Engineer: The target is a MarR family winged helix-turn-helix transcriptional regulator from Micrococcales: MSAAAPGGGASPVDGAVGGGATGEVPATRGAVDRERELLVLPRFKVLGFLAQVEESDYASIADFTGLSVPDISRAVGFLDDRALVDVRKDRNGRYARTQVRATDDGVREFRALLATLRRYGL

The starting binder is a nanobody, numbered sequentially: QVKLQESGGGLVQPGESLTLSCAVSVRISSISITGWYRQAPGKQREMVASIFNGGKTDYLDSVKGRFTVSRDNTKNTVKLQMNSLKPEDTAIYYCNAFRMTPYAIYDYWGQGTQVTVSS

A model of the two together, with the target as the first chain:
Amino acid sequence: MSAAAPGGGASPVDGAVGGGATGEVPATRGAVDRERELLVLPRFKVLGFLAQVEESDYASIADFTGLSVPDISRAVGFLDDRALVDVRKDRNGRYARTQVRATDDGVREFRALLATLRRYGL
Amino acid sequence: QVKLQESGGGLVQPGESLTLSCAVSVRISSISITGWYRQAPGKQREMVASIFNGGKTDYLDSVKGRFTVSRDNTKNTVKLQMNSLKPEDTAIYYCNAFRMTPYAIYDYWGQGTQVTVSS
Repeated sequence: MSAAAPGGGASPVDGAVGGGATGEVPATRGAVDRERELLVLPRFKVLGFLAQVEESDYASIADFTGLSVPDISRAVGFLDDRALVDVRKDRNGRYARTQVRATDDGVREFRALLATLRRYGL
Repeated sequence: QVKLQESGGGLVQPGESLTLSCAVSVRISSISITGWYRQAPGKQREMVASIFNGGKTDYLDSVKGRFTVSRDNTKNTVKLQMNSLKPEDTAIYYCNAFRMTPYAIYDYWGQGTQVTVSS
């Protein structure tokens, strides 16, 4: 299987926090850990798909990613815990359906990851 | 196999405009992210503009407001409109396509087209 490069380059993105430090400094442990955590294939696939769409249900995620529902549920839970996706129930009908979307942070993290992987020849 | 073919580069004066075009050999709706990168002599290649399949765009800060990336699904192309060109925009511009499928991810690059803005 050829390794096309998923994006990378974790960014603690401290523009909003006014970090301002150059060189950043810090390749902080948090940023490195986040990159490693997102290289777990189901998490990467789910986030990459959600970055392409406005919002999705599990069936569409499964169709695009080829993942089982349990793997999707675990990946979405992981991403939700880190504010990289938002999970909501559809309130317009009598049946609740789970809807998932990438947050702005999630899209940014996916781009950063892809940039990192390209640097390493993936 | 995806093939990317750039066109539209050339030599222009400062303040002029160019449109780069990238022909994509597969349906562009099957490509997750398309975009443009550039590399000036002695510098590392940098992202200039990208557009996700769903329409979200991103730009290098120094080109925001001057450059616009777009996809044309009918012509199966990605375009970069470059306005108010400056000598600093001189570079080889590369089309890029990132594709994710259930089986794999793929990263494709064009051969590049030269843009030169005279100083």

Analyst: All structures and binding effects here are computed, and none are measured.

Engineer: The first variant changes the binder's CDR3: asparagine 96 to tyrosine, phenylalanine 98 to valine and alanine 104 to glutamate. The starting design has no reliable pose, so their contacts are unknown. Is the prediction better, worse or a tie?

Analyst: Worse. The variant has no reliable pose either, so contacts cannot explain it.

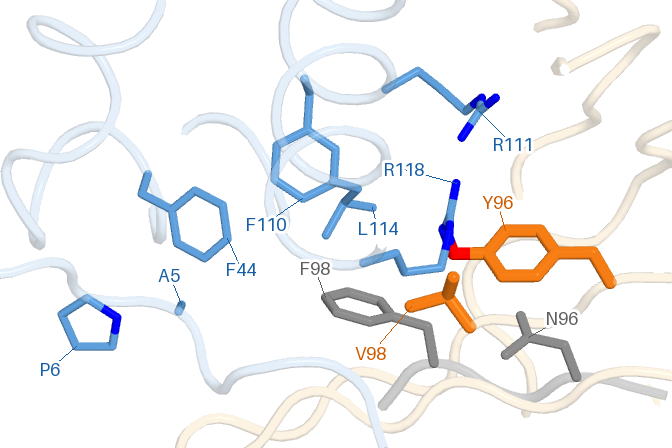
Phenylalanine 98 to valine and asparagine 96 to tyrosine near target Phe44, Leu114 and Arg118, with old side chains gray, new ones orange and target residues blue. Each close-up shows one of several predicted models, with close polar atoms joined by dashes; only those that persist from model to model count as bonds in the text.

Engineer: Again from the start, take phenylalanine 52 to tyrosine and lysine 56 to isoleucine in CDR2, with methionine 100 to tryptophan in CDR3. Predicted gain, loss or no change?

Analyst: A loss. The placement remains uncertain, and no single change can be blamed.

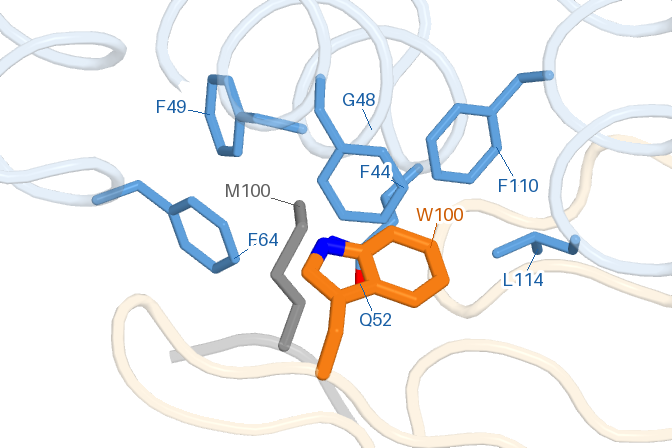
Methionine 100 to tryptophan near target Phe44, Phe64 and Phe110.

Engineer: Is phenylalanine 52 to methionine, on its own, predicted to be enhancing, neutral or detrimental?

Analyst: Strongly enhancing, and this becomes the parent sequence. A credible pose appears, with Met52 against target Ala51, Val107 and Arg111. A flexible hydrophobic chain may settle easily there, though without an earlier pose to compare, the cause is uncertain.

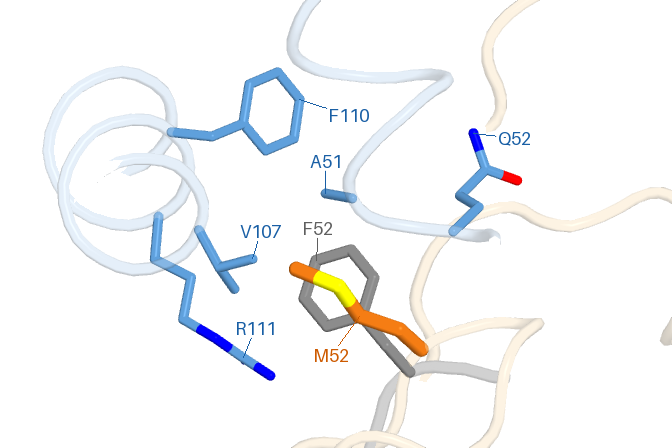
Phenylalanine 52 to methionine near target Ala51, Val107 and Arg111.

Engineer: Next come serine 32 to arginine and isoleucine 33 to leucine in CDR1, plus phenylalanine 98 to glycine. Ser32 hydrogen-bonds to target Gln52, Ile33 touches Phe110, and Phe98 lies against Phe44, Leu114 and Leu122. Does this compromise predicted binding?

Analyst: Yes, severely, and the pose becomes unreliable. Removing a ring from that hydrophobic patch is a plausible cause, but the changes are not separated.

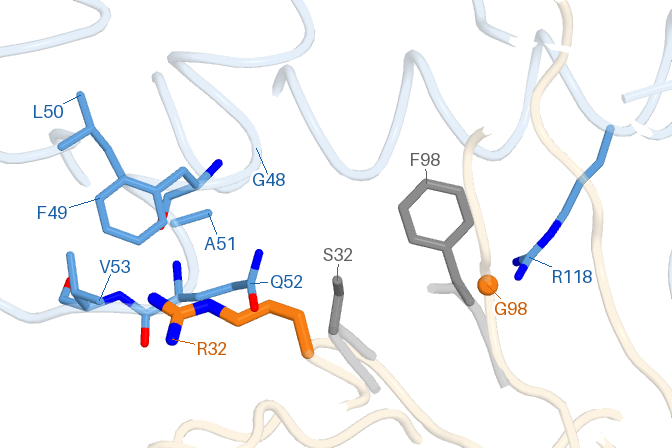
Serine 32 to arginine and phenylalanine 98 to glycine, overlaid on the parent's pose near target Gln52 and Arg118.

Engineer: Ile105 in CDR3 contacts target Phe44 and Leu122. With isoleucine 105 to phenylalanine, is modelled binding tighter or looser?

Analyst: Tighter, so the change carries forward. Phe105 meets target Leu41, Phe44 and Lys45. The broader ring probably covers more of that helix's nonpolar surface.

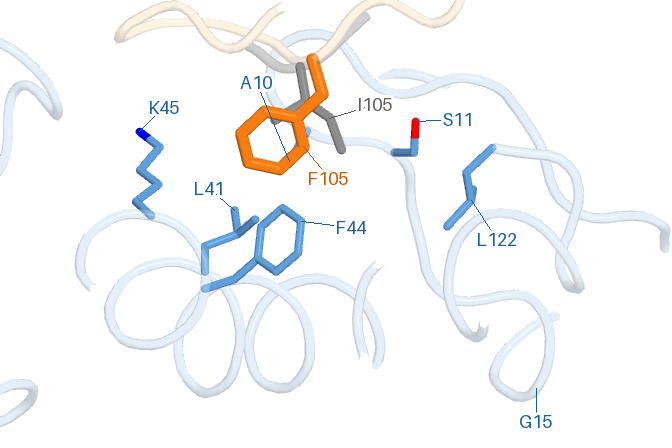
Isoleucine 105 to phenylalanine near target Leu41, Phe44 and Lys45.

Engineer: Now asparagine 96 to lysine, phenylalanine 98 to methionine and proline 102 to leucine. Asn96 hydrogen-bonds to target Arg118, Phe98 touches Phe44 and Leu114, and Pro102's backbone bonds to Lys45. How does the prediction compare with the parent sequence?

Analyst: Far worse, with no dependable pose. Lysine would put a positive charge beside target Arg118, but any of the changes could contribute.

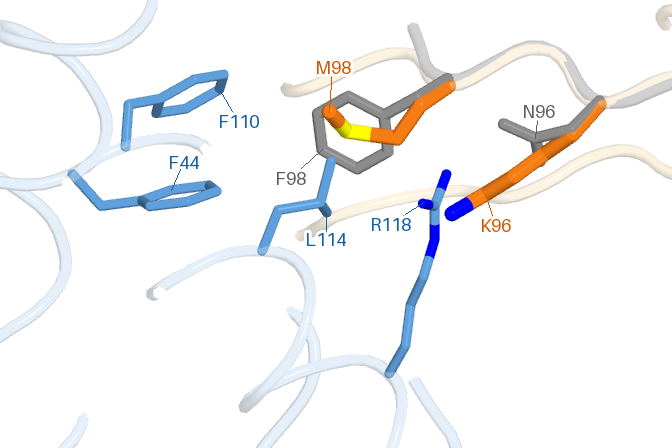
Phenylalanine 98 to methionine and asparagine 96 to lysine, overlaid on the parent's pose near target Phe44, Leu114 and Arg118.

Engineer: Binder Met100 nestles among target Lys45, Gly48, Phe64 and Phe110. Is methionine 100 to phenylalanine a computed gain or loss?

Analyst: A large loss, and the binder no longer docks convincingly. The pocket probably suits a slim, flexible chain better than a rigid ring. That also fits the earlier tryptophan variant, although it carried other changes.

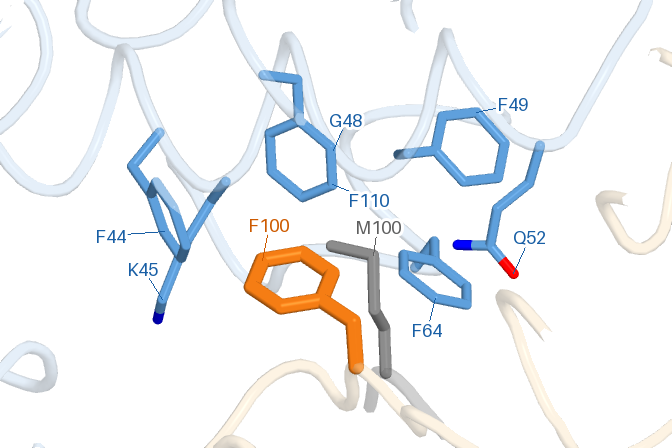
Methionine 100 to phenylalanine near target Gly48, Phe64 and Phe110.

Engineer: Asp107 in CDR3 forms a salt bridge with target Arg118. How would you classify the predicted effect of aspartate 107 to asparagine?

Analyst: Strongly detrimental. Asn107 instead touches target Leu122 and hydrogen-bonds to its backbone, while binder Tyr37 rests against Arg118. Binder Ser50 loses its bond to Arg111, and Met100 loses Phe110. Since the side chain's size hardly changes, the missing charge is the likely cause.

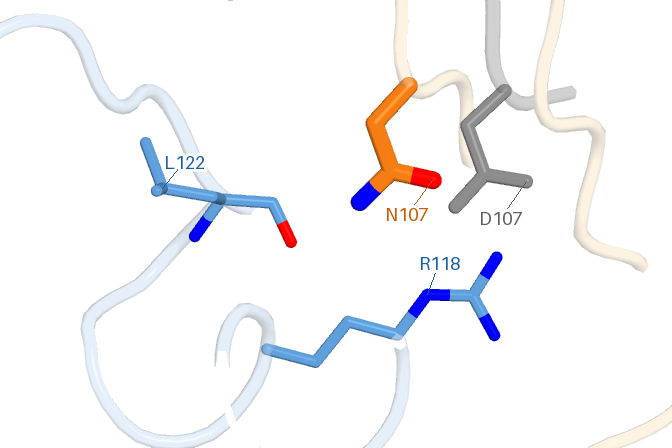
Aspartate 107 to asparagine near target Arg118 and Leu122.

Engineer: Gly54 in CDR2 only grazes target Gln52. Does glycine 54 to phenylalanine hurt modelled binding?

Analyst: Yes, badly. Phe54 makes a backbone bond with target Gln52 and contacts Val53 and Glu54, and binder Ser32 engages Gln52. But Met100 loses target Phe110, and Phe105 loses Lys45. New contacts at the edge apparently cost more valuable central packing.

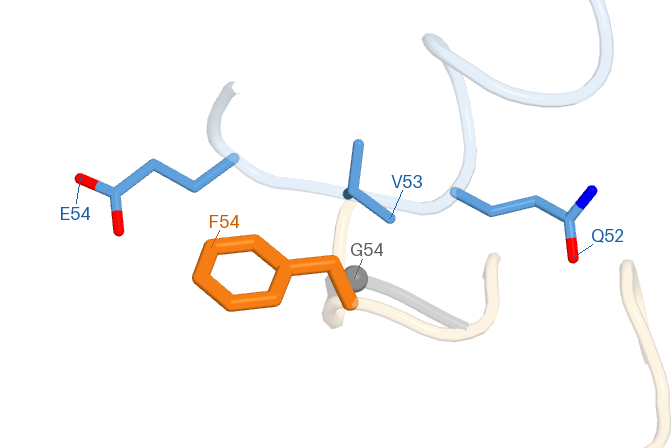
Glycine 54 to phenylalanine near target Gln52, Val53 and Glu54, with the parent overlaid on the variant's pose.

Engineer: Binder Ile33 rests on target Phe110. Is the isoleucine 33 to threonine variant expected to hold more tightly or more loosely?

Analyst: Much more loosely. Thr33 keeps no consistent contact and the pose moves, though binder Ser32 gains a bond to target Gln52. A smaller, polar side chain probably supports this hydrophobic region poorly.

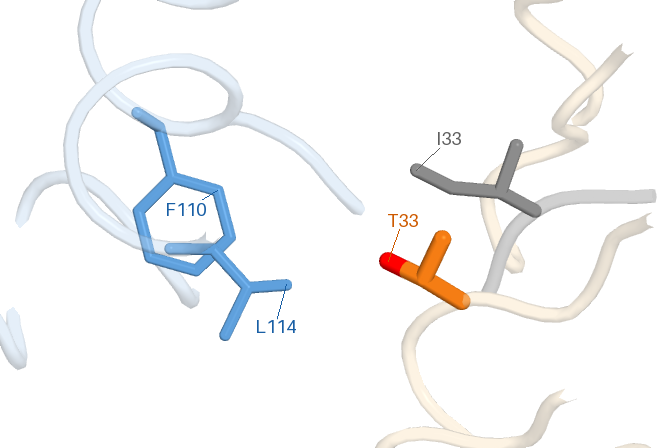
Isoleucine 33 to threonine near target Phe110 and Leu114.

Engineer: Consider threonine 57 to asparagine in CDR2, tyrosine 103 to methionine in CDR3, and aspartate 107 to serine. Thr57 brushes target Arg111, Tyr103 has no lasting contact, and Asp107 pairs with Arg118. Better, worse or tied in the prediction?

Analyst: Far worse, without a trustworthy pose. Losing the charge at 107 again is the likeliest reason, though it isn't isolated here.

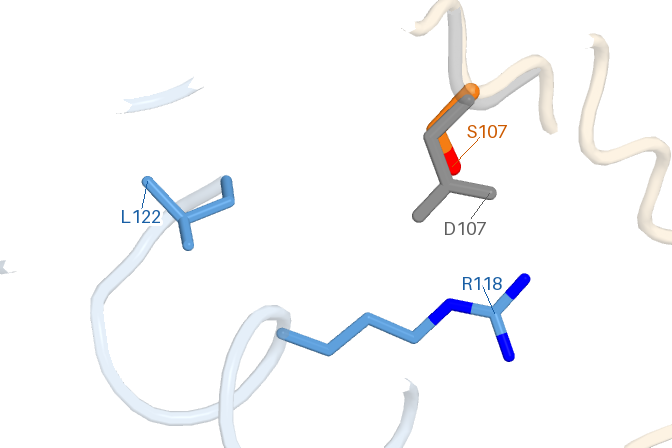
Aspartate 107 to serine, overlaid on the parent's pose near target Arg118 and Leu122.

Engineer: Ser50 in CDR2 hydrogen-bonds to target Arg111. Any predicted gain or loss from serine 50 to glutamate?

Analyst: Essentially no change, so serine stays. Glu50 forms a salt bridge with Arg111, and binder Ser32 bonds to target Gln52. The cost of stripping water from the charge may cancel the benefit.

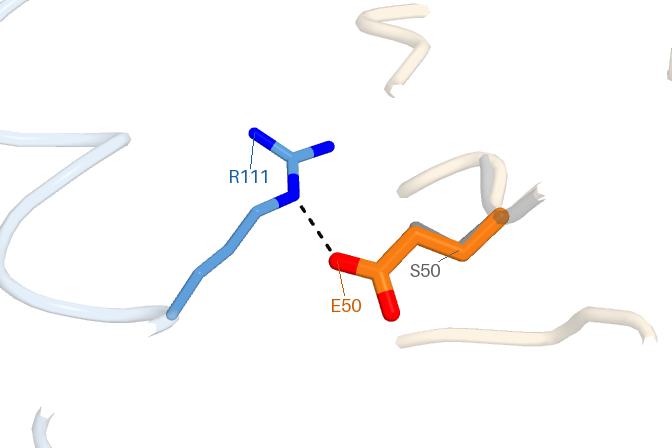
Serine 50 to glutamate near target Arg111, with the parent overlaid on the variant's pose.

Engineer: Next are methionine 52 back to phenylalanine, tyrosine 103 to aspartate and, also in CDR3, tyrosine 108 to tryptophan. Met52 contacts target Ala51, Val107, Phe110 and Arg111, while neither tyrosine has a steady partner. Enhancing, neutral or detrimental, as modelled?

Analyst: Enhancing, and all three enter the parent sequence. Phe52 has the same partners as methionine, and Asp103 and Trp108 make no steady contact. The pose shifts, and binder Lys56 reaches target Ala51. The contacts don't reveal which change helps, but a ring evidently fits at 52 in this background.

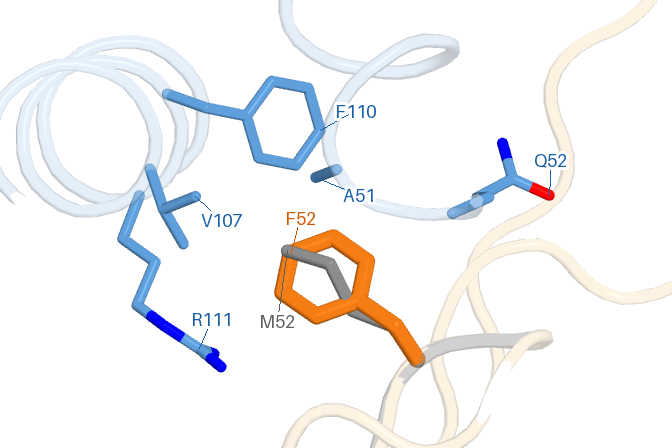
Methionine 52 to phenylalanine near target Ala51, Val107, Phe110 and Arg111, with the parent overlaid on the variant's pose.

Engineer: Now isoleucine 33 to leucine, proline 102 to lysine and tryptophan 108 back to tyrosine. Ile33 now just skims target Arg111, Pro102's backbone bonds to Lys45, and Trp108 has no regular partner. Does predicted binding suffer?

Analyst: No, it improves, and these changes are kept. As the pose adjusts, Lys102 retains the backbone bond and adds target Thr65 and Gly66. Tyr108 contacts Ala10, Leu33 lightly touches Arg111 and Leu114, and Ser32 bonds to Gln52. The wider contact may explain the gain, but no single change earns the credit.

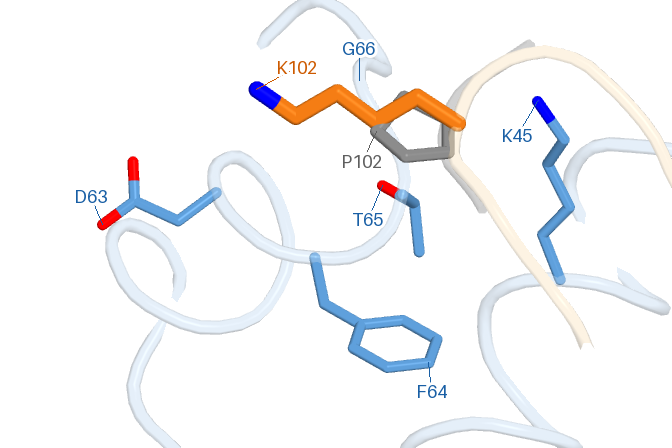
Proline 102 to lysine near target Lys45, Thr65 and Gly66.

Engineer: Binder Phe98 sits against target Phe44, Leu114 and Leu122. With phenylalanine 98 to methionine alone, is computed binding tighter or looser?

Analyst: Looser. Met98 keeps Leu114 and picks up Phe110, but loses Phe44 and Leu122. The pose moves, with binder Ser32 leaning on target Gln52 and Lys56 leaving Ala51. The ring probably spans this patch better, consistent with every earlier variant that replaced it.

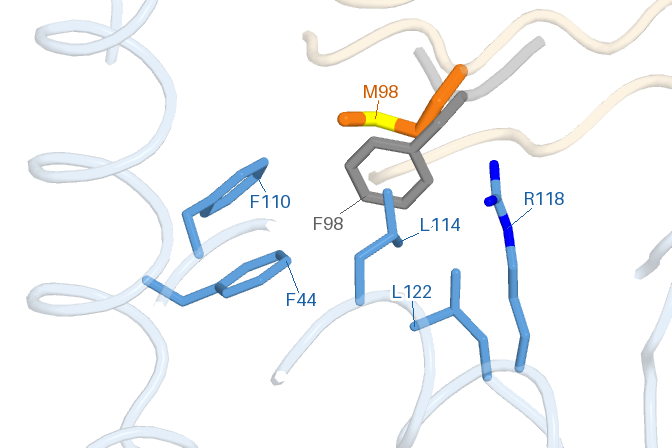
Phenylalanine 98 to methionine near target Phe44, Phe110, Leu114 and Leu122.

Engineer: Binder Tyr108 touches target Ala10. Does tyrosine 108 to arginine come out better, worse or tied?

Analyst: About tied in the prediction, so tyrosine stays. Arg108 finds no steady partner. Binder Trp109 gains contact with target Arg118, while Asp58 loses its salt bridge to Arg111. These may offset each other, and the Ala10 contact seems dispensable.

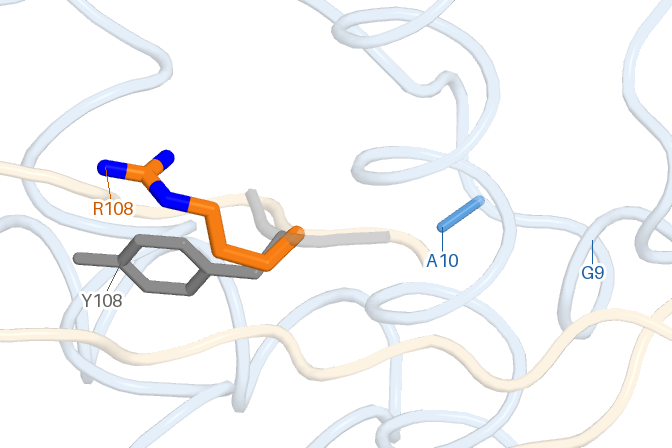
Tyrosine 108 to arginine near target Gly9 and Ala10.

Engineer: Which design is best overall?

Analyst: The one carrying Leu33, Lys102, Asp103 and Phe105, with Phe52 and Tyr108 restored. It has a confident modelled interface and is predicted to bind far better than the start: QVKLQESGGGLVQPGESLTLSCAVSVRISSISLTGWYRQAPGKQREMVASIFNGGKTDYLDSVKGRFTVSRDNTKNTVKLQMNSLKPEDTAIYYCNAFRMTKDAFYDYWGQGTQVTVSS

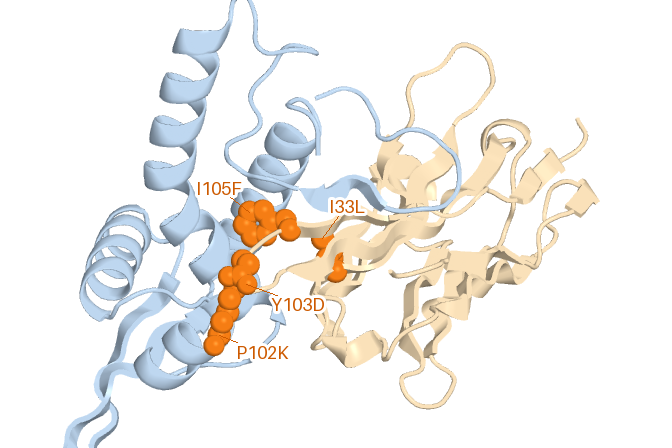
The final complex, with the target pale blue, the binder pale orange and side chains differing from the start as orange spheres.

Engineer: What does this target want from a binder?

Analyst: The predictions favor hydrophobic CDR3 side chains against its helices: phenylalanine at 98 for target Phe44, Leu114 and Leu122, phenylalanine at 105 for Leu41, Phe44 and Lys45, and flexible methionine at 100 between Gly48, Phe64 and Phe110. Binder position 52 accepts methionine or phenylalanine depending on background, and 33 takes isoleucine or leucine.

They also favor polar partners for the target's arginines. Arg118 takes a negative charge from binder Asp107 and hydrogen bonds from Asn96 and framework Tyr37. Arg111 pairs with binder Asp58 and Ser50, where glutamate offers no clear advantage.

The changes to avoid are neutralizing 107, removing the ring at 98, putting a ring at 100 or 54, and making 33 small and polar.